Side-chain replacements in a minibinder against a Phaeobacter acyl-homoserine-lactone synthase

The target is an acyl-homoserine-lactone synthase from Phaeobacter, a member of the enzyme family that makes bacterial quorum-sensing signals.

Target sequence, possibly a single domain of the protein: MQHSIVSWETIHEHGQLWWLHMAMRKRLFVDEMHWDVPHTSDAEADQYDTPRTKYVISHVNGMPLAASRLNPTEGKFGIWSYMINDACKGMLDGIPSGLLDTPPQAANVWEATRFTVAPEVHPKERNSILADNAKALTCAARKLGATKLIALMSPAYVRWLSSIGLPTTKAGPTVTDGQGKRICVMEMSV

Starting design, a minibinder of 94 residues: SIIKEIKEEFKDDESPDAKELKKFLKLVKKEFIKAYEDIKKAGKFDFEELKLKLETLLLILNNAKHLLLGKKPKSLDFSGTTEEEYEKIIKEIL

Modelled complex:
Amino acid sequence: MQHSIVSWETIHEHGQLWWLHMAMRKRLFVDEMHWDVPHTSDAEADQYDTPRTKYVISHVNGMPLAASRLNPTEGKFGIWSYMINDACKGMLDGIPSGLLDTPPQAANVWEATRFTVAPEVHPKERNSILADNAKALTCAARKLGATKLIALMSPAYVRWLSSIGLPTTKAGPTVTDGQGKRICVMEMSV
Amino acid sequence: SIIKEIKEEFKDDESPDAKELKKFLKLVKKEFIKAYEDIKKAGKFDFEELKLKLETLLLILNNAKHLLLGKKPKSLDFSGTTEEEYEKIIKEIL
């Protein structure tokens, strides 16, 4: 399995990977998980898909099997910065604002989102493929100059990341989202 | 069309965000031209590949338009859209 770092400027250098991974996001988050996120019939993209975004796409024979998304904690596109910071400002419906006391804005801190596995991957293989993508994500983050990643996820994912050899801790409290699910901000040194 | 609206909305906008969006539009236009040329050589229209790219592009651009106007992003509904309608939108990109 290969891993590619894709940006809006380099989409054309990676065949169909970027386009197919947007379709993979739609199949997972909209079709399977029923998330209320912006989509078309075939693709999912939100306000955090911007020119500054980096994508870590895990693939075999030109087909994505997993992906993750990195955004800098510095800067904005329009009024939007990154998911955790915007939630703390009360800008995101269904995500409470009490995630962190002081969301970072630093060149060495990046936000990871959209941790994706293709729903067509056999359920027994999903965790192994996600683990390989998570490890590739840390390598990509280091190449971008990050020393820390933050992400909004369930506490179970924080424990799981530590169990696969990526030491991860909670950076803020566990809170309840608008659907009654428990979420927290994690942090990881990279 | 969304493409024409984006071009008109931001044609005189010199902000870094608008410049990045215009740059992205140029890159994606090259992708669509290449796909059209490849189909012409093969003698077969590969509608499904162009459909995915078009839907993704339009969603990204509509989100960017809303974001730069301080609005929330939202879904685009392509249900019931015919191949002829998709082809018309693709030609507007070209």

The site consists largely of loops. It takes in the target's Trp8, Trp18 and Trp19, a long, rather acidic stretch from Val37 to Pro51, and a loop bearing Phe77 and Trp80. The binder meets it with helix 2, helix 3 and the loop that follows. All structures and effects described here are predictions from models, and none has been tested by experiment.

The first mutant carries K72F, and the predicted outcome is no real change in binding. In the binder's loop, Lys72 forms a salt bridge with the target's Asp93. Phenylalanine gives that up and rests against the target's Trp80. An aromatic contact appears to be a fair exchange for the charge pair, and the starting design stays in place.

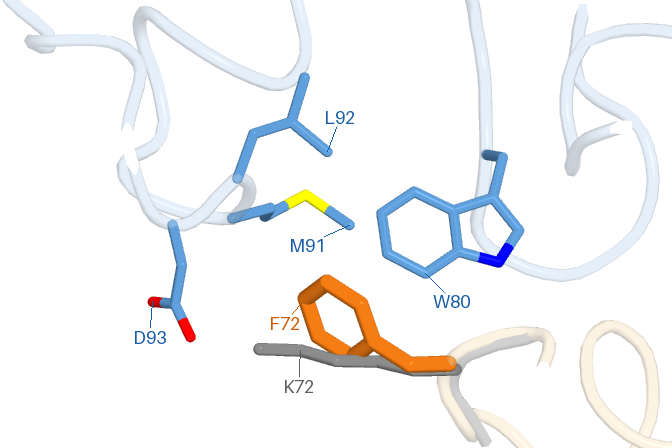
K72F, with the old side chain in gray, the new one in orange, and target residues Trp80, Met91, Leu92 and Asp93 in blue. Throughout, dashed lines are the polar contacts of just the one model drawn; the text counts only contacts that most of the models share.

All told, the mutant combining D17W and E49Y is predicted to bind no differently. On helix 2, Trp17 still touches the target's Phe77 but lacks the aspartate's hydrogen bond to the Gly78 backbone. On helix 3, Glu49 only grazes the target's Gln16, whereas tyrosine reaches Leu20. The binder's Glu31 also leaves the target's His12. Gains and losses may cancel, and neither replacement is kept.

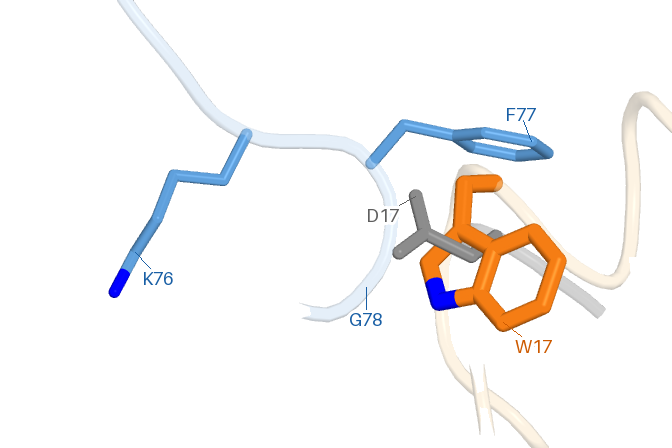
D17W beside target residues Lys76, Phe77 and Gly78.

With L76I, the binder is expected to be on par with the best design so far. This loop position makes a backbone-to-backbone hydrogen bond with the target's His39. Leucine and isoleucine both allow it, which probably explains the indifference.

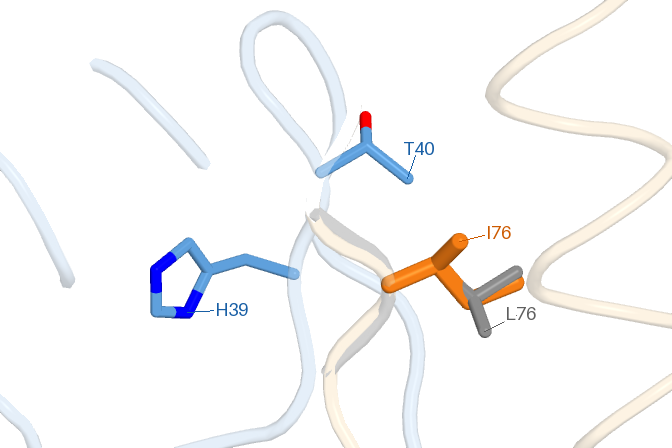
L76I with target residues His39 and Thr40.

K74R against the best design so far is a tie in predicted binding. Lysine and arginine alike only brush the target's Pro38 from the binder's loop, so the replacement preserves the charge at a position with little apparent role in the interface.

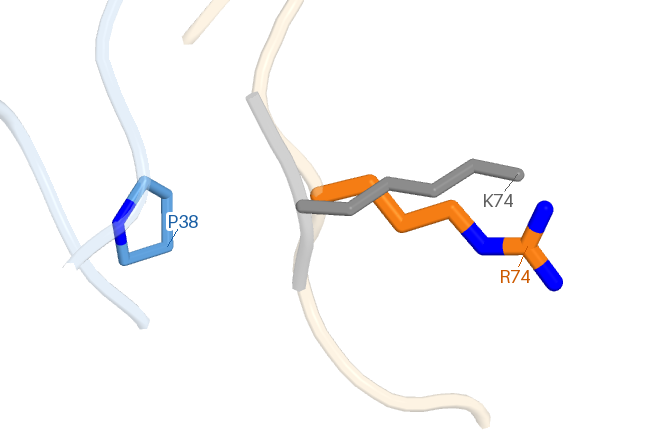
K74R near the target's Pro38.

The modelled outcome of K51R is essentially unchanged binding. Lys51 on helix 3 pairs with the target's Asp42, and arginine forms the same salt bridge. Either positive group seems to serve, and the design retains lysine.

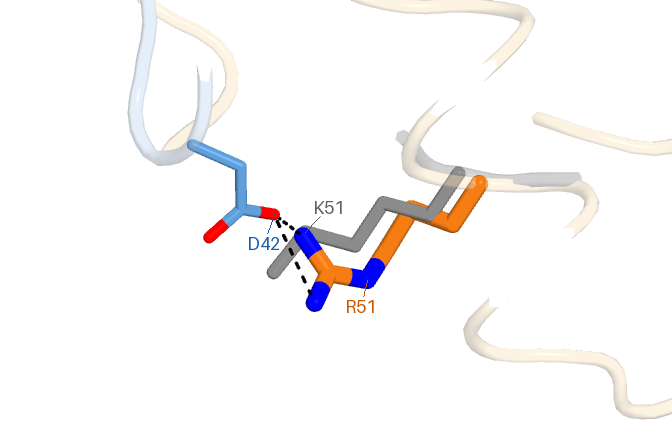
K51R and the target's Asp42.

Overall, the K53I mutant is predicted to bind the target more strongly. Lys53 on helix 3 hydrogen-bonds to the target's Gln16 and lies against Trp19, and isoleucine keeps only the tryptophan contact. Meanwhile the binder's Phe24 meets the target's Phe77, its Val28 meets Trp8, and its Lys34 forms a hydrogen bond to His12. The gain may owe more to this settling of helix 2 than to isoleucine's own contact. This mutant becomes the best design so far.

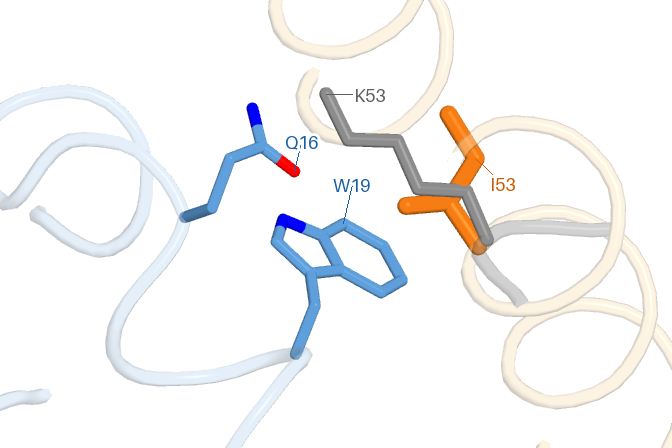
K53I with target residues Gln16 and Trp19.

Adding L52F gives a binder that is expected to match the best design so far. Leucine on helix 3 touches the target's Trp19, Leu20, Ala23 and Asp42, and phenylalanine keeps all but Leu20. The binder's Thr56 gains the target's Ala43, while its Glu55 loses a hydrogen bond to Thr40. The ring apparently fits without adding anything, and it is not adopted.

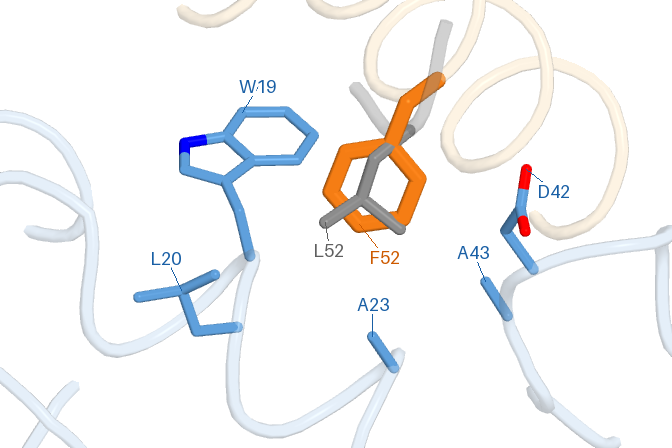
L52F among target residues Trp19, Leu20, Ala23, Asp42 and Ala43.

Between E20W and the best design so far, the predicted advantage lies with the existing design, by a wide margin. Glu20 on helix 2 sits against the target's Phe77, whereas tryptophan lies on Pro51. The binder's Phe24 comes away from both of those residues, and its Val28 from the target's Trp8. The bulky, rigid indole probably unseats helix 2, a cost that new contacts at binder positions 56 and 72 do not repay.

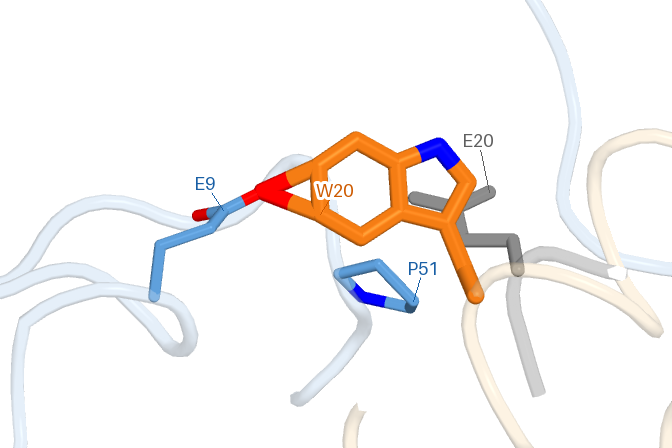
E20W, with the old binder laid onto the new pose, near target residues Glu9 and Pro51.

The computed outcome of I39N together with N63M is a large loss of binding. Ile39 on helix 2 scarcely reaches the target's Gln16, and asparagine there has no lasting contact. On helix 3, Asn63 hydrogen-bonds to the backbone of the target's Ala45, while methionine merely lies against Pro38, Ala45 and Asp46. Depriving a backbone group of its partner is a plausible cause, but a polar residue at 39 could also disturb the binder's fold. The effects cannot be separated, and both replacements are dropped.

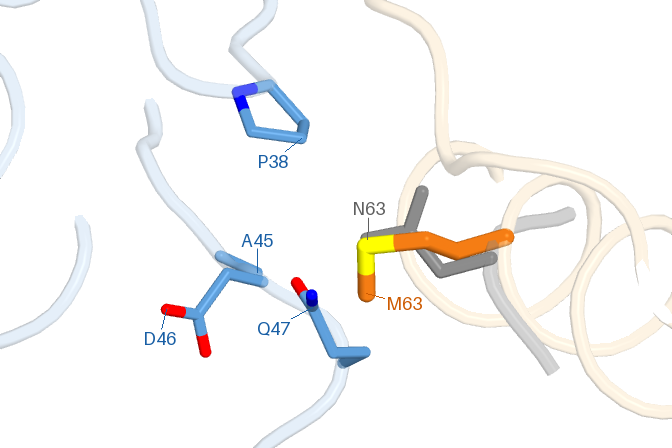
N63M with target residues Pro38, Ala45, Asp46 and Gln47.

On balance, the S75P mutant is predicted to bind more weakly. Ser75 in the binder's loop hydrogen-bonds to both the backbone and the side chain of the target's His39. Proline still touches the histidine, but it has neither a hydroxyl nor a backbone NH, and the missing bonds probably account for the loss. The binder's Pro73 also parts from the target's Gln47. Serine stays.

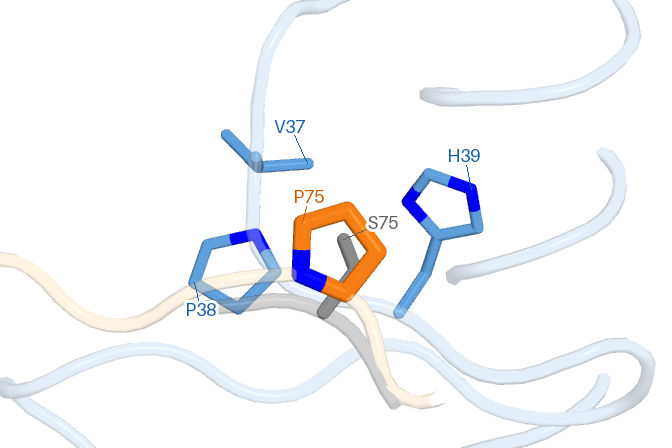
S75P beside target residues Val37, Pro38 and His39.

I53V leaves the binder, by prediction, level with the best design so far. Valine rests on the target's Trp19 just as isoleucine does, suggesting that the extra carbon matters little. Isoleucine is carried forward.

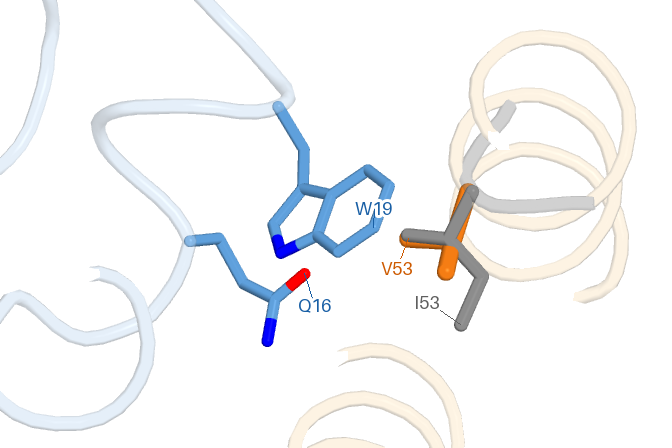
I53V with target residues Gln16 and Trp19.

When I53K and L67A together are set against the best design so far, the predicted advantage goes to the mutant. Lys53 recovers its hydrogen bond to the target's Gln16. Near the end of helix 3, Leu67 touches the target's Gln47 and Trp80, whereas alanine sits against Phe77 and makes a backbone-to-backbone hydrogen bond with Ile79. The binder's Asp17 regains the target's Phe77 and Gly78, though its Glu20 and Phe24 lose Phe77.

Because position 53 is back to lysine, this mutant differs from the starting design only by L67A, which therefore accounts for its lead over that design. The smaller side chain probably lets the two backbones approach closely enough to bond. This is now the best design so far.

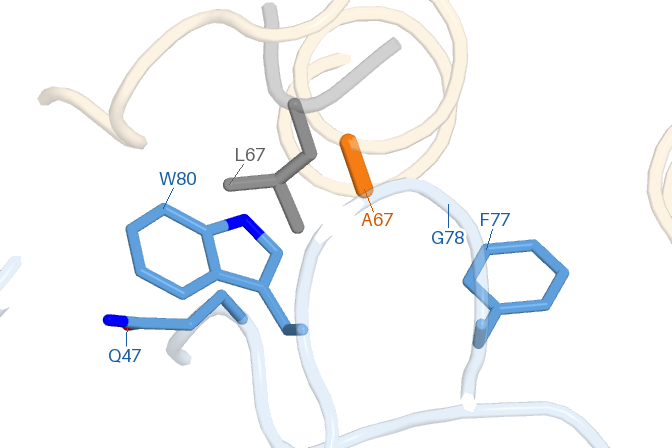
L67A among target residues Gln47, Phe77, Gly78 and Trp80.

The predicted outcome of E20M is no appreciable change in binding. Methionine removes a negative charge from beside the target's Glu9, keeps the contact with Pro51 and adds Phe77. These changes look favorable, so the contacts do not explain the tie. A flexible chain does seem to fit where tryptophan does not, but Glu20 remains.

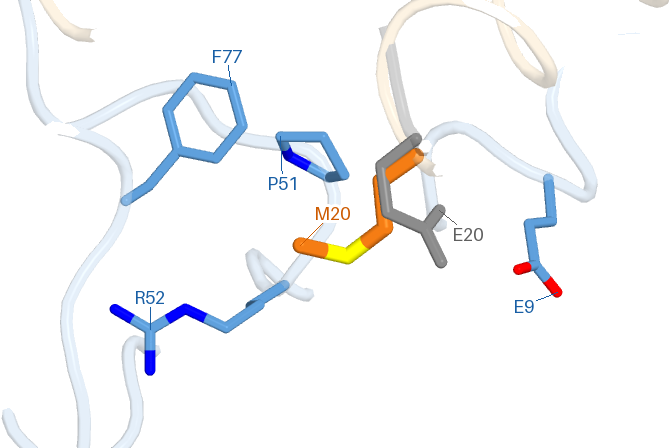
E20M with target residues Glu9, Pro51, Arg52 and Phe77.

All told, the L68V mutant is computed to bind more strongly. Leu68 on helix 3 presses on the target's Phe77, while the shorter valine only skims Phe77 and Gly78. The binder's Asp17 exchanges its contacts with those residues for a salt bridge to the target's Lys76. Its Glu20 moves from beside the target's Glu9 onto Phe77, and its Phe24 gains Thr50. Less bulk at 68 may give helix 2 room to sit more favorably. The mutant takes over as the best design so far.

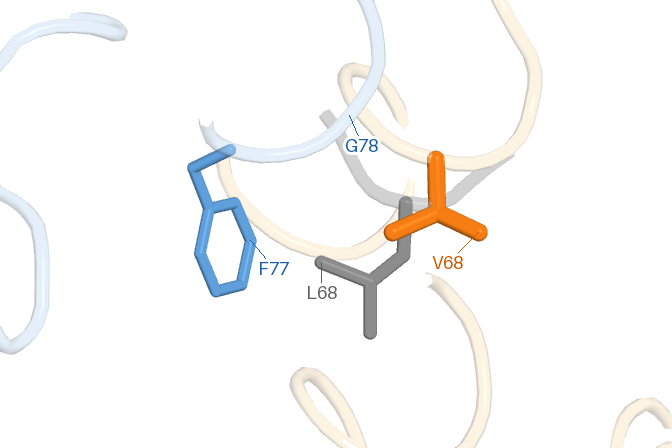
L68V beside target residues Phe77 and Gly78.

With K53I in this new background, the binder is expected to be on par with the best design so far. Isoleucine again keeps the target's Trp19 and forfeits the bond to Gln16. The binder's Lys51 gains a salt bridge to the target's Asp42, but its Glu48 comes near that same acid, and its Leu57 loses Trp8 and Trp18. The earlier benefit seems to depend on the rest of the interface, and lysine is retained.

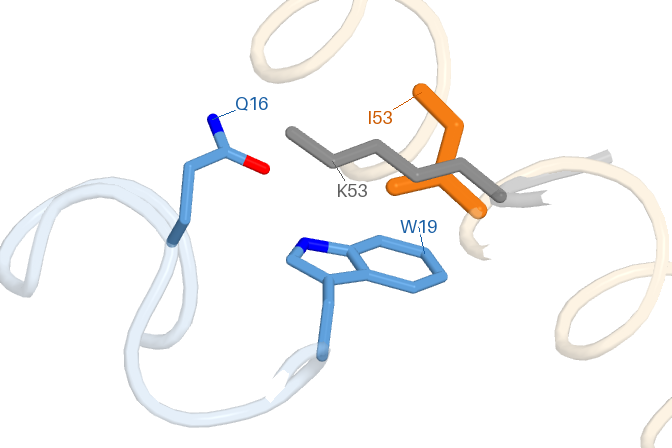
K53I next to target residues Gln16 and Trp19.

V28A against the best design so far comes out even in modelled binding. Alanine on helix 2 still reaches the target's Trp8, as valine does. Elsewhere the binder's Phe32 gains the target's Trp19, while its Asp17 loses the bridge to Lys76, among other shifts that may offset one another. Valine stays.

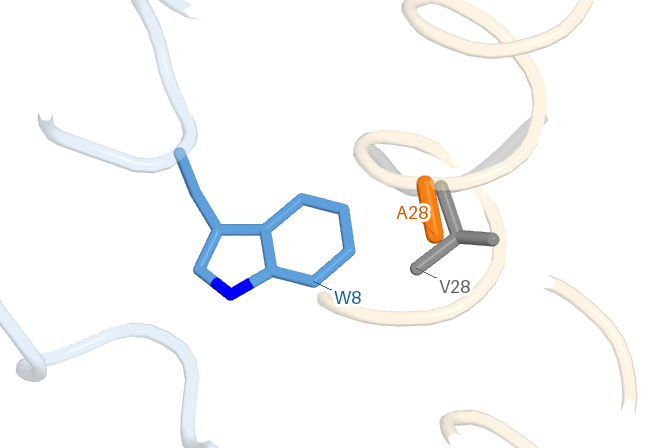
V28A and the target's Trp8.

The expected outcome of K72M is no real change in binding. In this design Lys72 both lies on the target's Trp80 and pairs with Asp93, and methionine keeps only the Trp80 contact. As with phenylalanine earlier, the salt bridge appears dispensable, perhaps because water competes for the charges. The replacement is not kept.

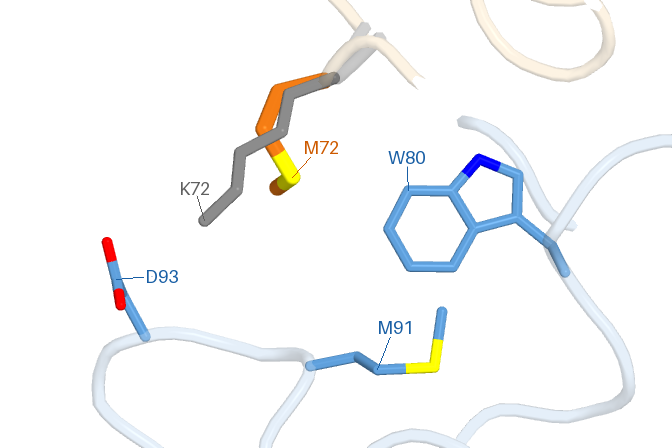
K72M with target residues Trp80, Met91 and Asp93.

Taken as a whole, the mutant with E31I and K72P is predicted to bind no differently. Glu31 on helix 2 touches the target's Ile11 and hydrogen-bonds to the backbone and side chain of His12. Isoleucine instead nestles among Trp8, Ile11 and Trp19. In the binder's loop, Pro72 loses the target's Asp93 and hardly reaches Trp80. New nonpolar contact may balance the lost polar ones, or both replacements may matter little. Neither is carried forward.

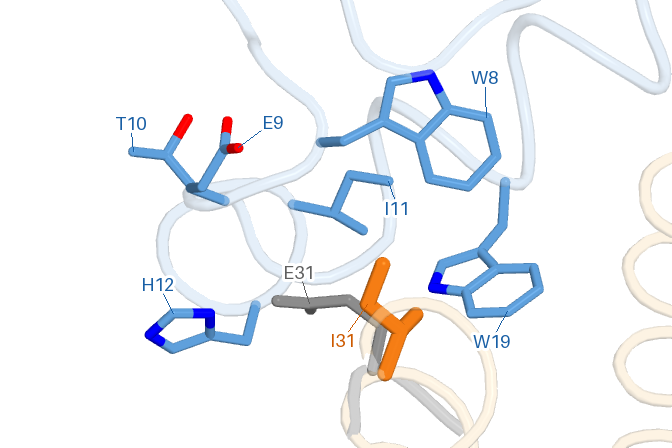
E31I among target residues Trp8, Glu9, Thr10, Ile11, His12 and Trp19.

The best design overall is the starting design with L67A and L68V. It is predicted to bind far better than the start, and its interface is modelled with confidence.

Final sequence: SIIKEIKEEFKDDESPDAKELKKFLKLVKKEFIKAYEDIKKAGKFDFEELKLKLETLLLILNNAKHAVLGKKPKSLDFSGTTEEEYEKIIKEIL

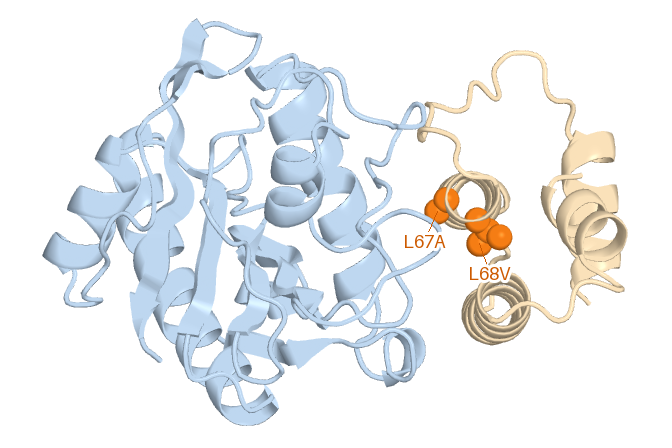
The whole final complex, with the target in pale blue, the binder in pale orange and the side chains that differ from the start as orange spheres.

Against this target, the predictions favor small side chains where helix 3 meets the target's Phe77 loop: alanine at binder position 67, with its backbone bonded to Ile79, and valine at 68. The modelled interface also rests on nonpolar binder residues, with Phe24, Leu27, Leu57 and Ile60 around the target's Trp8, and Leu59 against its Pro38 to Ala45 stretch. Their importance is inferred from contacts alone, since none is replaced here.

The predictions also favor short polar side chains that bond to the target's backbone. The binder's Ser75 at the target's His39 is the clearest case, and its Asn63 at Ala45 is a probable one. Binder position 53 suits a side chain that can lie on the target's Trp19, with isoleucine ahead of lysine only in the starting background. Positions 28, 51, 52, 72, 74 and 76 tolerate the replacements tried, and position 20 accepts glutamate or methionine. Added aromatic bulk brings no predicted gain in any mutant, and the choices to avoid are tryptophan at 20, proline at 75, and the combination of asparagine at 39 with methionine at 63.